The target was a bacterial DUF4258 domain-containing protein.

Target sequence: MSIAEIRAYIVKQDFKITDHAFEEMTADDLVFQDVISGVMNGEIIENYPTAYPLSAVLINGKIKDGGPIHICVSLPPLVKIITVYRPDPEKWIDDFRKRRL

Starting nanobody, numbered sequentially along the chain: QVQLVESGGGSAQPGGSLRLSCAVSGSLDGAGYIGWFRQAPGKQRELVARIDRFTGSINYADSVKGRFTISRDNGWNTVYLQSNSLKPEDSAVYYCNVLFGFDPDSERYAYWGQGTQVTVSS

Modelled complex:
Amino acid sequence: MSIAEIRAYIVKQDFKITDHAFEEMTADDLVFQDVISGVMNGEIIENYPTAYPLSAVLINGKIKDGGPIHICVSLPPLVKIITVYRPDPEKWIDDFRKRRL
Amino acid sequence: QVQLVESGGGSAQPGGSLRLSCAVSGSLDGAGYIGWFRQAPGKQRELVARIDRFTGSINYADSVKGRFTISRDNGWNTVYLQSNSLKPEDSAVYYCNVLFGFDPDSERYAYWGQGTQVTVSS
């Protein structure tokens, strides 16, 4: 599953944002455009093939000011933005691509 | 939003068993972890068992490994804790917990049940 397929759903507006993801956006001062930009400029850094009810991936992208954004999104045919946050440098290394152990 | 109700607590003899249940209502969309914590009087709340809903991994506290088993039904409507070989040290209020998001150390998006008392005779 490629990020290009996810981006196609975003562009045609065939996706949803979960209530939890909206709460995270408010808490981290992220707006809708930050999420879209992060998906469009980012890369998949983790795969969750066993996530229930739909498989998901974690995208590491950048917001307009250059800061990092992490977006967990479920895979087609039902694309949902599941979680969204500004990754903590205490917990993520390699330009926010890998978990700090 | 999400609501958690524990049941199945009570009194047990050392070596006995109890099965705790957590009834889940509401949406688990975005929930990364669901599990059980416990708190004995004068002690901090501690993890007992937790399922990572993204990877399927299960984490048990060392003090319960081999004695307790966490499980759930297919639809995540109920999460269970089968508590075998109970010891007096297992006496505590047991809480069901859901944590939304990816950070198991953040309690910002944590939801808790009311708790169920487990008492094991000394």

Every structure and every verdict on binding here came from computation, not from experiment.

The L99Q variant probably bound the target about as well as the starting design. Neither leucine nor glutamine at this CDR3 position made steady contact with the target, so the starting design remained the incumbent.

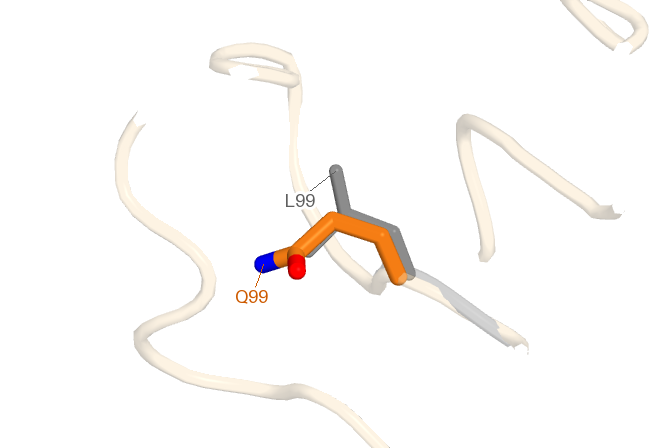
L99Q, with the old side chain in gray and the new in orange; target residues, blue in these close-ups, are too distant to appear. Only one of the repeated predictions is pictured each time, with dashes for its possible hydrogen bonds; only those that persist from model to model count as bonds in the text.

After R53Y, in CDR2, predicted binding remained comparable. The arginine had only grazed the target's Thr50, Ala51 and Tyr52, whereas the tyrosine hydrogen-bonded to the backbone of Tyr52. The new bond brought no clear advantage, and the incumbent stayed.

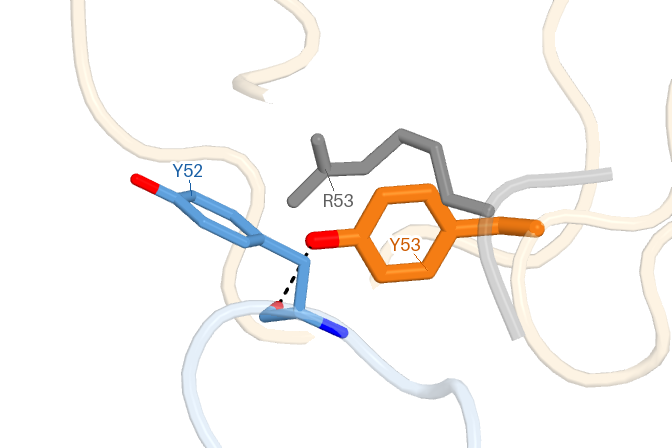
R53Y beside the target's Tyr52.

The combination of G56A, F100Y and G101R was classed as strongly reducing predicted affinity, and gave no reliable pose. The binder's Phe100 had rested against the target's His20, while Gly56 lay near Thr50 and Gly101 near His20, Glu24 and Thr83. Larger residues may have crowded these spots, but no single mutation could be blamed.

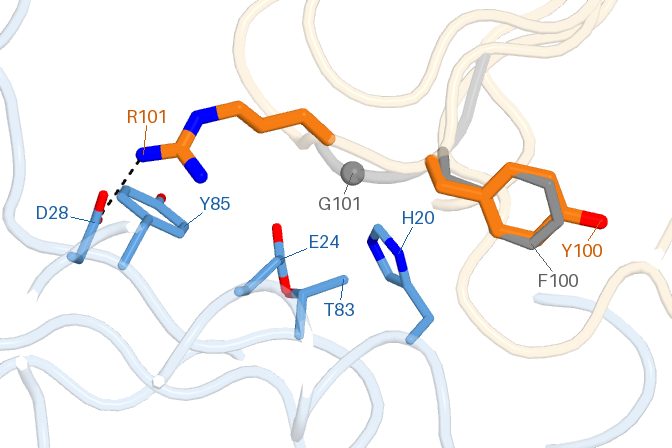
G101R and F100Y with the target's His20, Glu24, Asp28, Thr83 and Tyr85.

The Y109L variant was predicted to be a far worse binder than the incumbent. This CDR3 tyrosine had lain against His20 and Glu24 on a target helix, and with leucine no dependable complex emerged. A flat ring probably covered that surface better than a branched side chain.

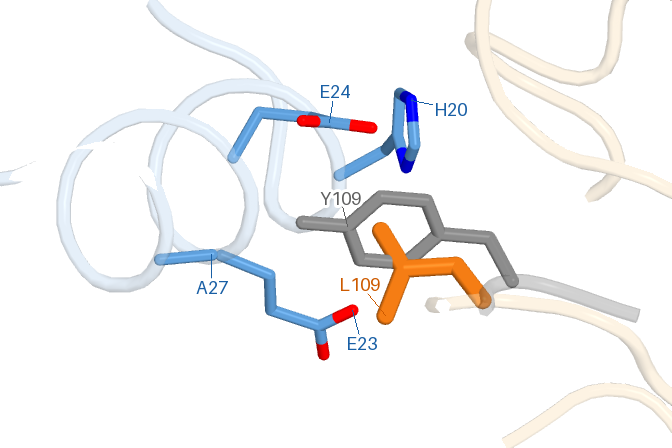
Y109L with the target's His20, Glu23, Glu24 and Ala27.

Here is what D29T, G101S and F102I did together: they sharply lowered predicted affinity, leaving the pose uncertain. In CDR1, Asp29 had touched the target's Thr18 and formed a salt bridge with Lys80, which threonine cannot make. In CDR3, Phe102 had nestled against the target's Tyr48, Leu58, Cys72 and Thr83. Disturbing either, or enlarging the neighboring glycine, could have been responsible.

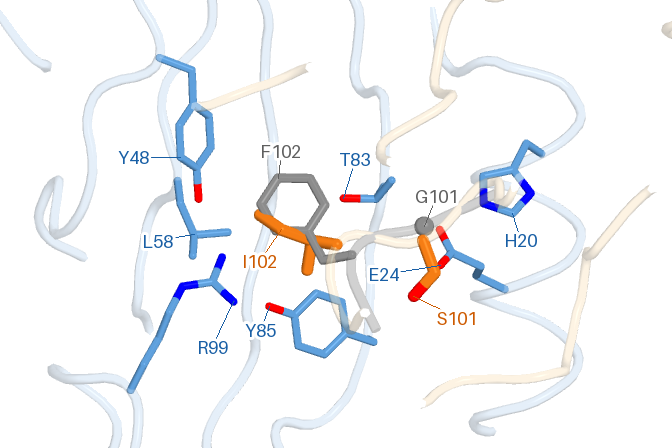
F102I and G101S with the target's His20, Glu24, Tyr48, Leu58, Thr83 and Tyr85.

The variant with F100V, F102L and Y111N was worth a look, because it greatly impaired modelled binding. CDR3 lost the rings that met the target's His20 and the patch around Leu58, along with a tyrosine that skimmed Glu23. No trustworthy pose resulted, and the individual effects could not be separated.

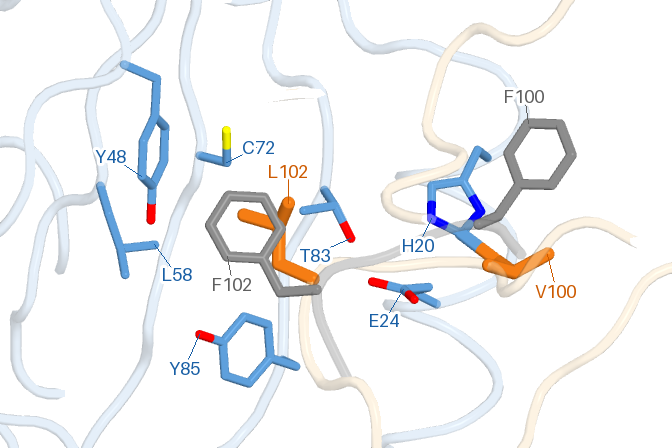
F102L and F100V with the target's His20, Glu24, Tyr48, Leu58, Cys72, Thr83 and Tyr85.

The D29E variant probably bound the target better, and it became the incumbent. Glutamate kept the contact with the target's Thr18 and the salt bridge with Lys80, and also settled against the lysine itself. Its extra methylene presumably added packing without sacrificing the charge pair.

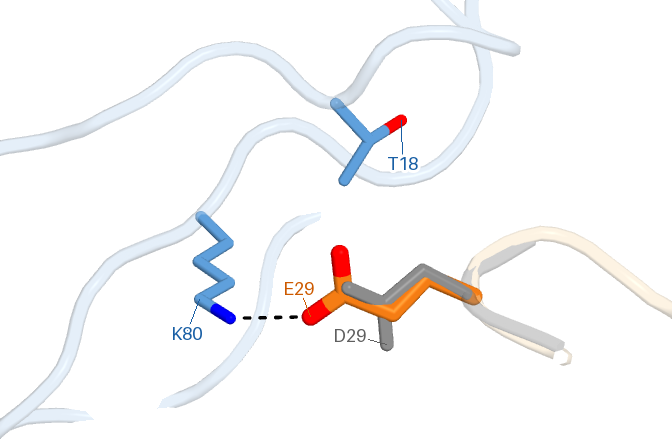
D29E with the target's Thr18 and Lys80.

After G101L, predicted binding deteriorated severely. In the new incumbent, the backbone of Gly101 hydrogen-bonded to the target's His20; with leucine, the binder could not be placed reliably. So close an approach probably left little room for a side chain.

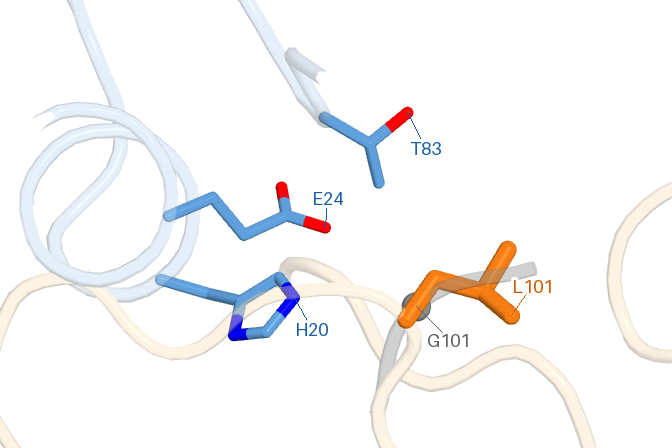
G101L laid onto the incumbent's pose, with the target's His20, Glu24 and Thr83.

The pairing of F102L and Y109F was classed as enhancing predicted affinity, and both were carried forward. Leu102 kept the target's Leu58, Thr83 and Tyr85 but gave up Tyr48 and Cys72. Phe109 kept His20 and Glu24 and added Glu23. Either might have supplied the gain, but leucine at 102 was evidently tolerable, although it had appeared in an earlier, unfavorable combination.

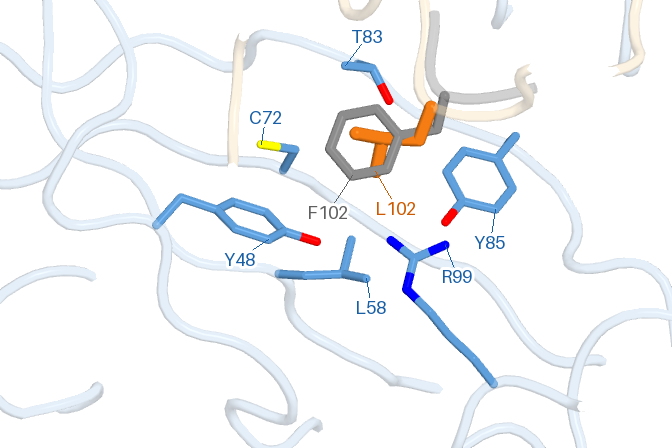
F102L with the target's Tyr48, Leu58, Cys72, Thr83, Tyr85 and Arg99.

With Y33F, F100R and L102F, the nanobody was expected to be a much poorer binder than the incumbent. Its residue 33 had no steady contact either way, and Arg100 still met the target's His20. Phe102 regained Tyr48 and Cys72 but lost Leu58, and the binder's Arg108 picked up Ala27. These contacts did not explain so large a drop.

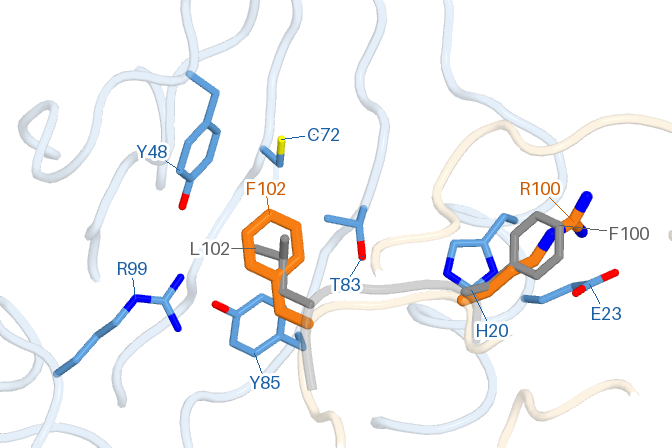
L102F and F100R with the target's His20, Glu23, Tyr48, Cys72, Thr83 and Tyr85.

Here is what G101H did: it lowered predicted affinity. The histidine merely brushed the target's Glu24, and the backbone hydrogen bond to His20 passed to the binder's Phe100, while Phe109 gained contact with Ala27. The loop seemed to have shifted to accommodate a side chain, at a net cost.

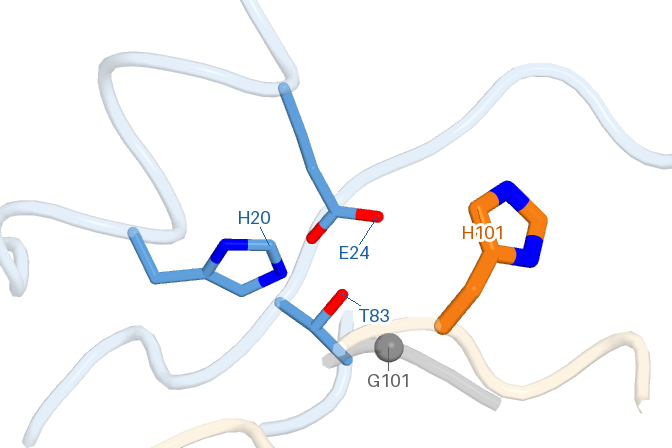
G101H with the target's His20, Glu24 and Thr83.

The combination of G30P, F54Q and D105N deserved a look, because it badly impaired modelled binding and yielded no credible pose. The binder's Gly30 had only skirted the target's His20 and Ile82, and Asp105 only Lys91, but Phe54 in CDR2 had pressed against Tyr48, Cys72 and Ile82. Putting a polar amide on that hydrophobic patch was a plausible cause, though not an isolated one.

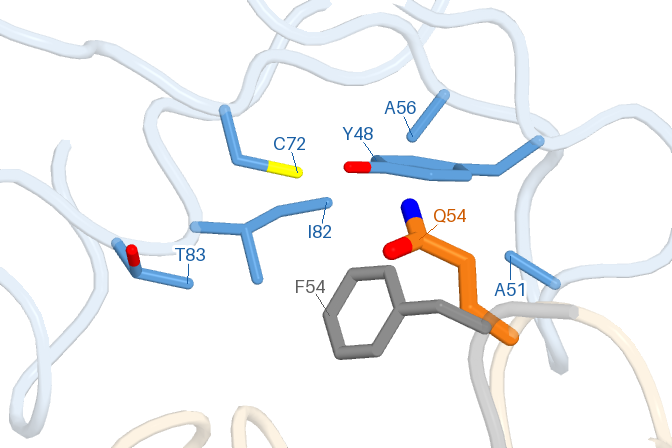
F54Q laid onto the incumbent's pose, with the target's Tyr48, Ala51, Ala56, Cys72, Ile82 and Thr83.

The F54G variant probably bound the target far worse. The ring's contacts with the target's Tyr48, Cys72 and Ile82 vanished, and the binder's Gly54 and Gly56 made backbone hydrogen bonds to Thr50. Those bonds apparently could not replace the buried hydrophobic surface.

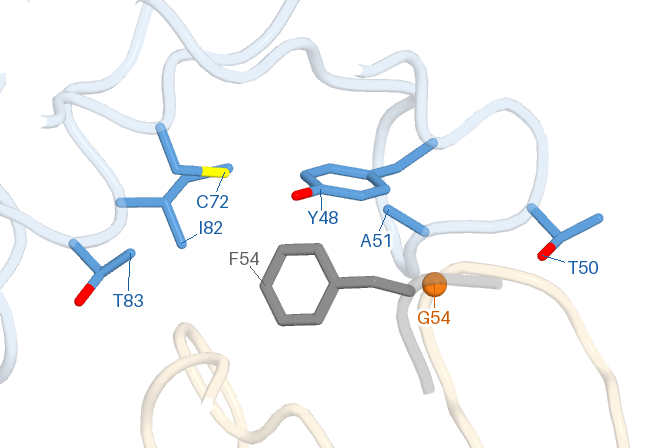
F54G with the target's Tyr48, Thr50, Ala51, Cys72, Ile82 and Thr83.

After F109L, computed binding deteriorated steeply. Leucine still reached the target's His20 and Glu24 but lost Glu23. As with Y109L, hydrophobicity alone seemed a poor substitute for a ring.

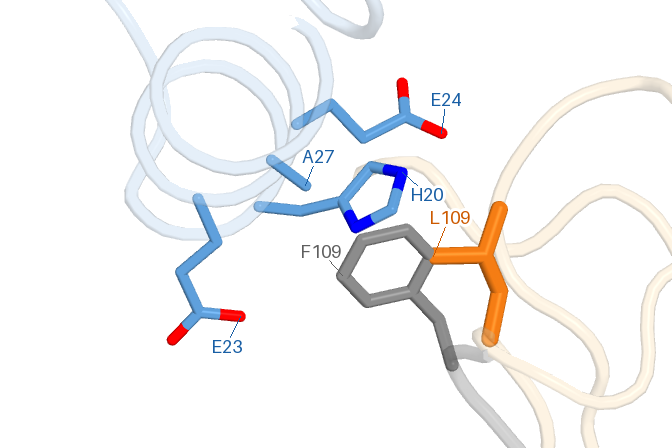
F109L with the target's His20, Glu23, Glu24 and Ala27.

Together, E29D and F100W were classed as strongly reducing predicted affinity. Asp29 kept the salt bridge to the target's Lys80 but lost Thr18, while Trp100 still lay against His20. Undoing the favorable D29E probably contributed, and the larger ring may have too.

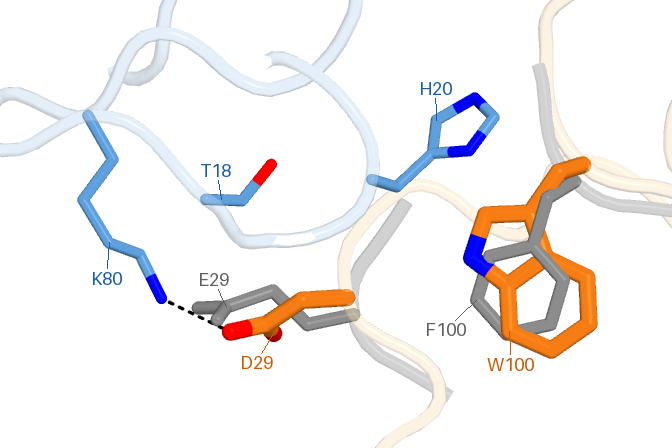
E29D and F100W with the target's Thr18, His20 and Lys80.

The F109I variant was modelled as a far weaker binder than the incumbent. Isoleucine held on to the target's Glu24 but lost both His20 and Glu23, strengthening the inference that this helix surface suited an aromatic side chain.

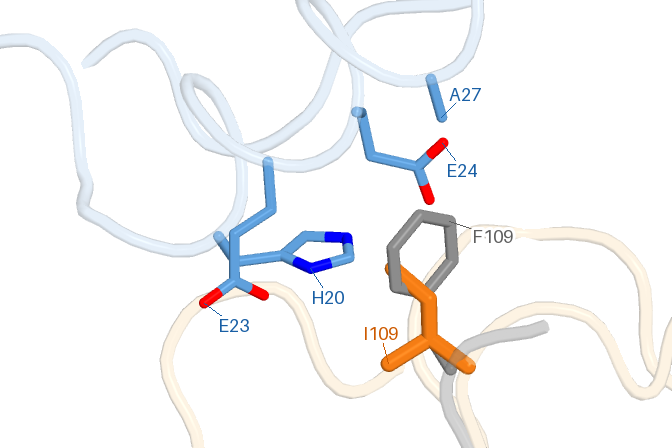
F109I with the target's His20, Glu23, Glu24 and Ala27.

Here is what R53H did: it reduced predicted affinity. Histidine rested against the target's Tyr52, where arginine had made only glancing contact with that loop. The contacts did not explain the decline, and lost charge was an unconvincing reason, since uncharged tyrosine had been tolerated.

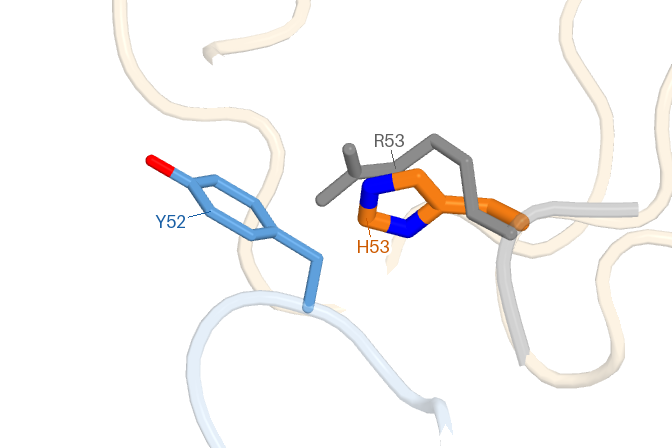
R53H beside the target's Tyr52.

The variant with L99Q, S106D and F109Y merited a look, because it improved predicted binding and became the incumbent. The binder's positions 99 and 106 had no steady target contact before or after, and Tyr109 met the same His20, Glu23 and Glu24 as phenylalanine had. L99Q alone had been neutral in the starting design, but here the contacts did not reveal which mutation helped.

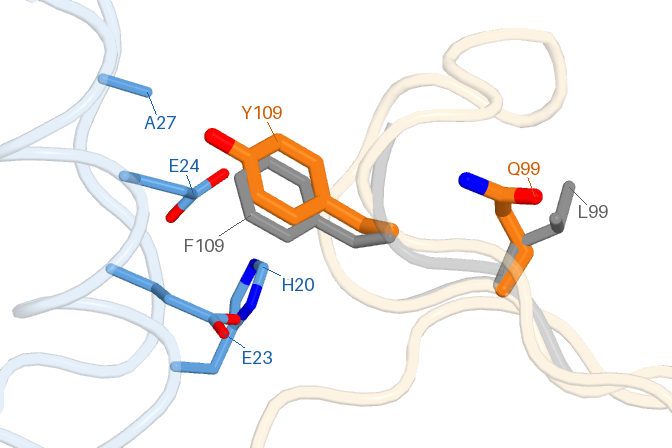
F109Y and L99Q with the target's His20, Glu23, Glu24 and Ala27.

That variant was the best overall, with a confidently modelled interface and far better predicted binding than the start. It carried D29E, L99Q, F102L and S106D, with position 109 back at its original tyrosine.

Final sequence: QVQLVESGGGSAQPGGSLRLSCAVSGSLEGAGYIGWFRQAPGKQRELVARIDRFTGSINYADSVKGRFTISRDNGWNTVYLQSNSLKPEDSAVYYCNVQFGLDPDDERYAYWGQGTQVTVSS

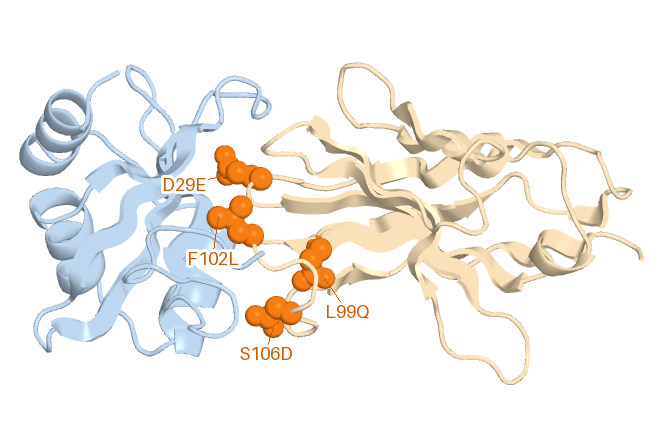
The final complex, with the target pale blue, the binder pale orange and side chains that differ from the start as orange spheres.

So what did this target want? The predictions favored hydrophobic cover on its strands: Phe54 against the target's Tyr48, Cys72 and Ile82, and Leu102 against Leu58 and Tyr85, although phenylalanine also served at 102. Along its helix, they favored tyrosine or phenylalanine at binder position 109, and glycine at 101, hydrogen-bonding to His20. Phe100 also met His20, and every variant replacing it fared far worse, though always alongside other mutations.

Opposite the target's Lys80, the predictions preferred glutamate to aspartate at position 29. The binder's Asp103 and Arg108 formed salt bridges with the target's Lys91 and Asp28, and its Thr55 and framework Trp76 touched Tyr48 and Tyr52, but none of these was varied. The changes they disfavored were stripping the ring from 54, putting leucine or isoleucine at 109, adding bulk at 101 and placing histidine at 53.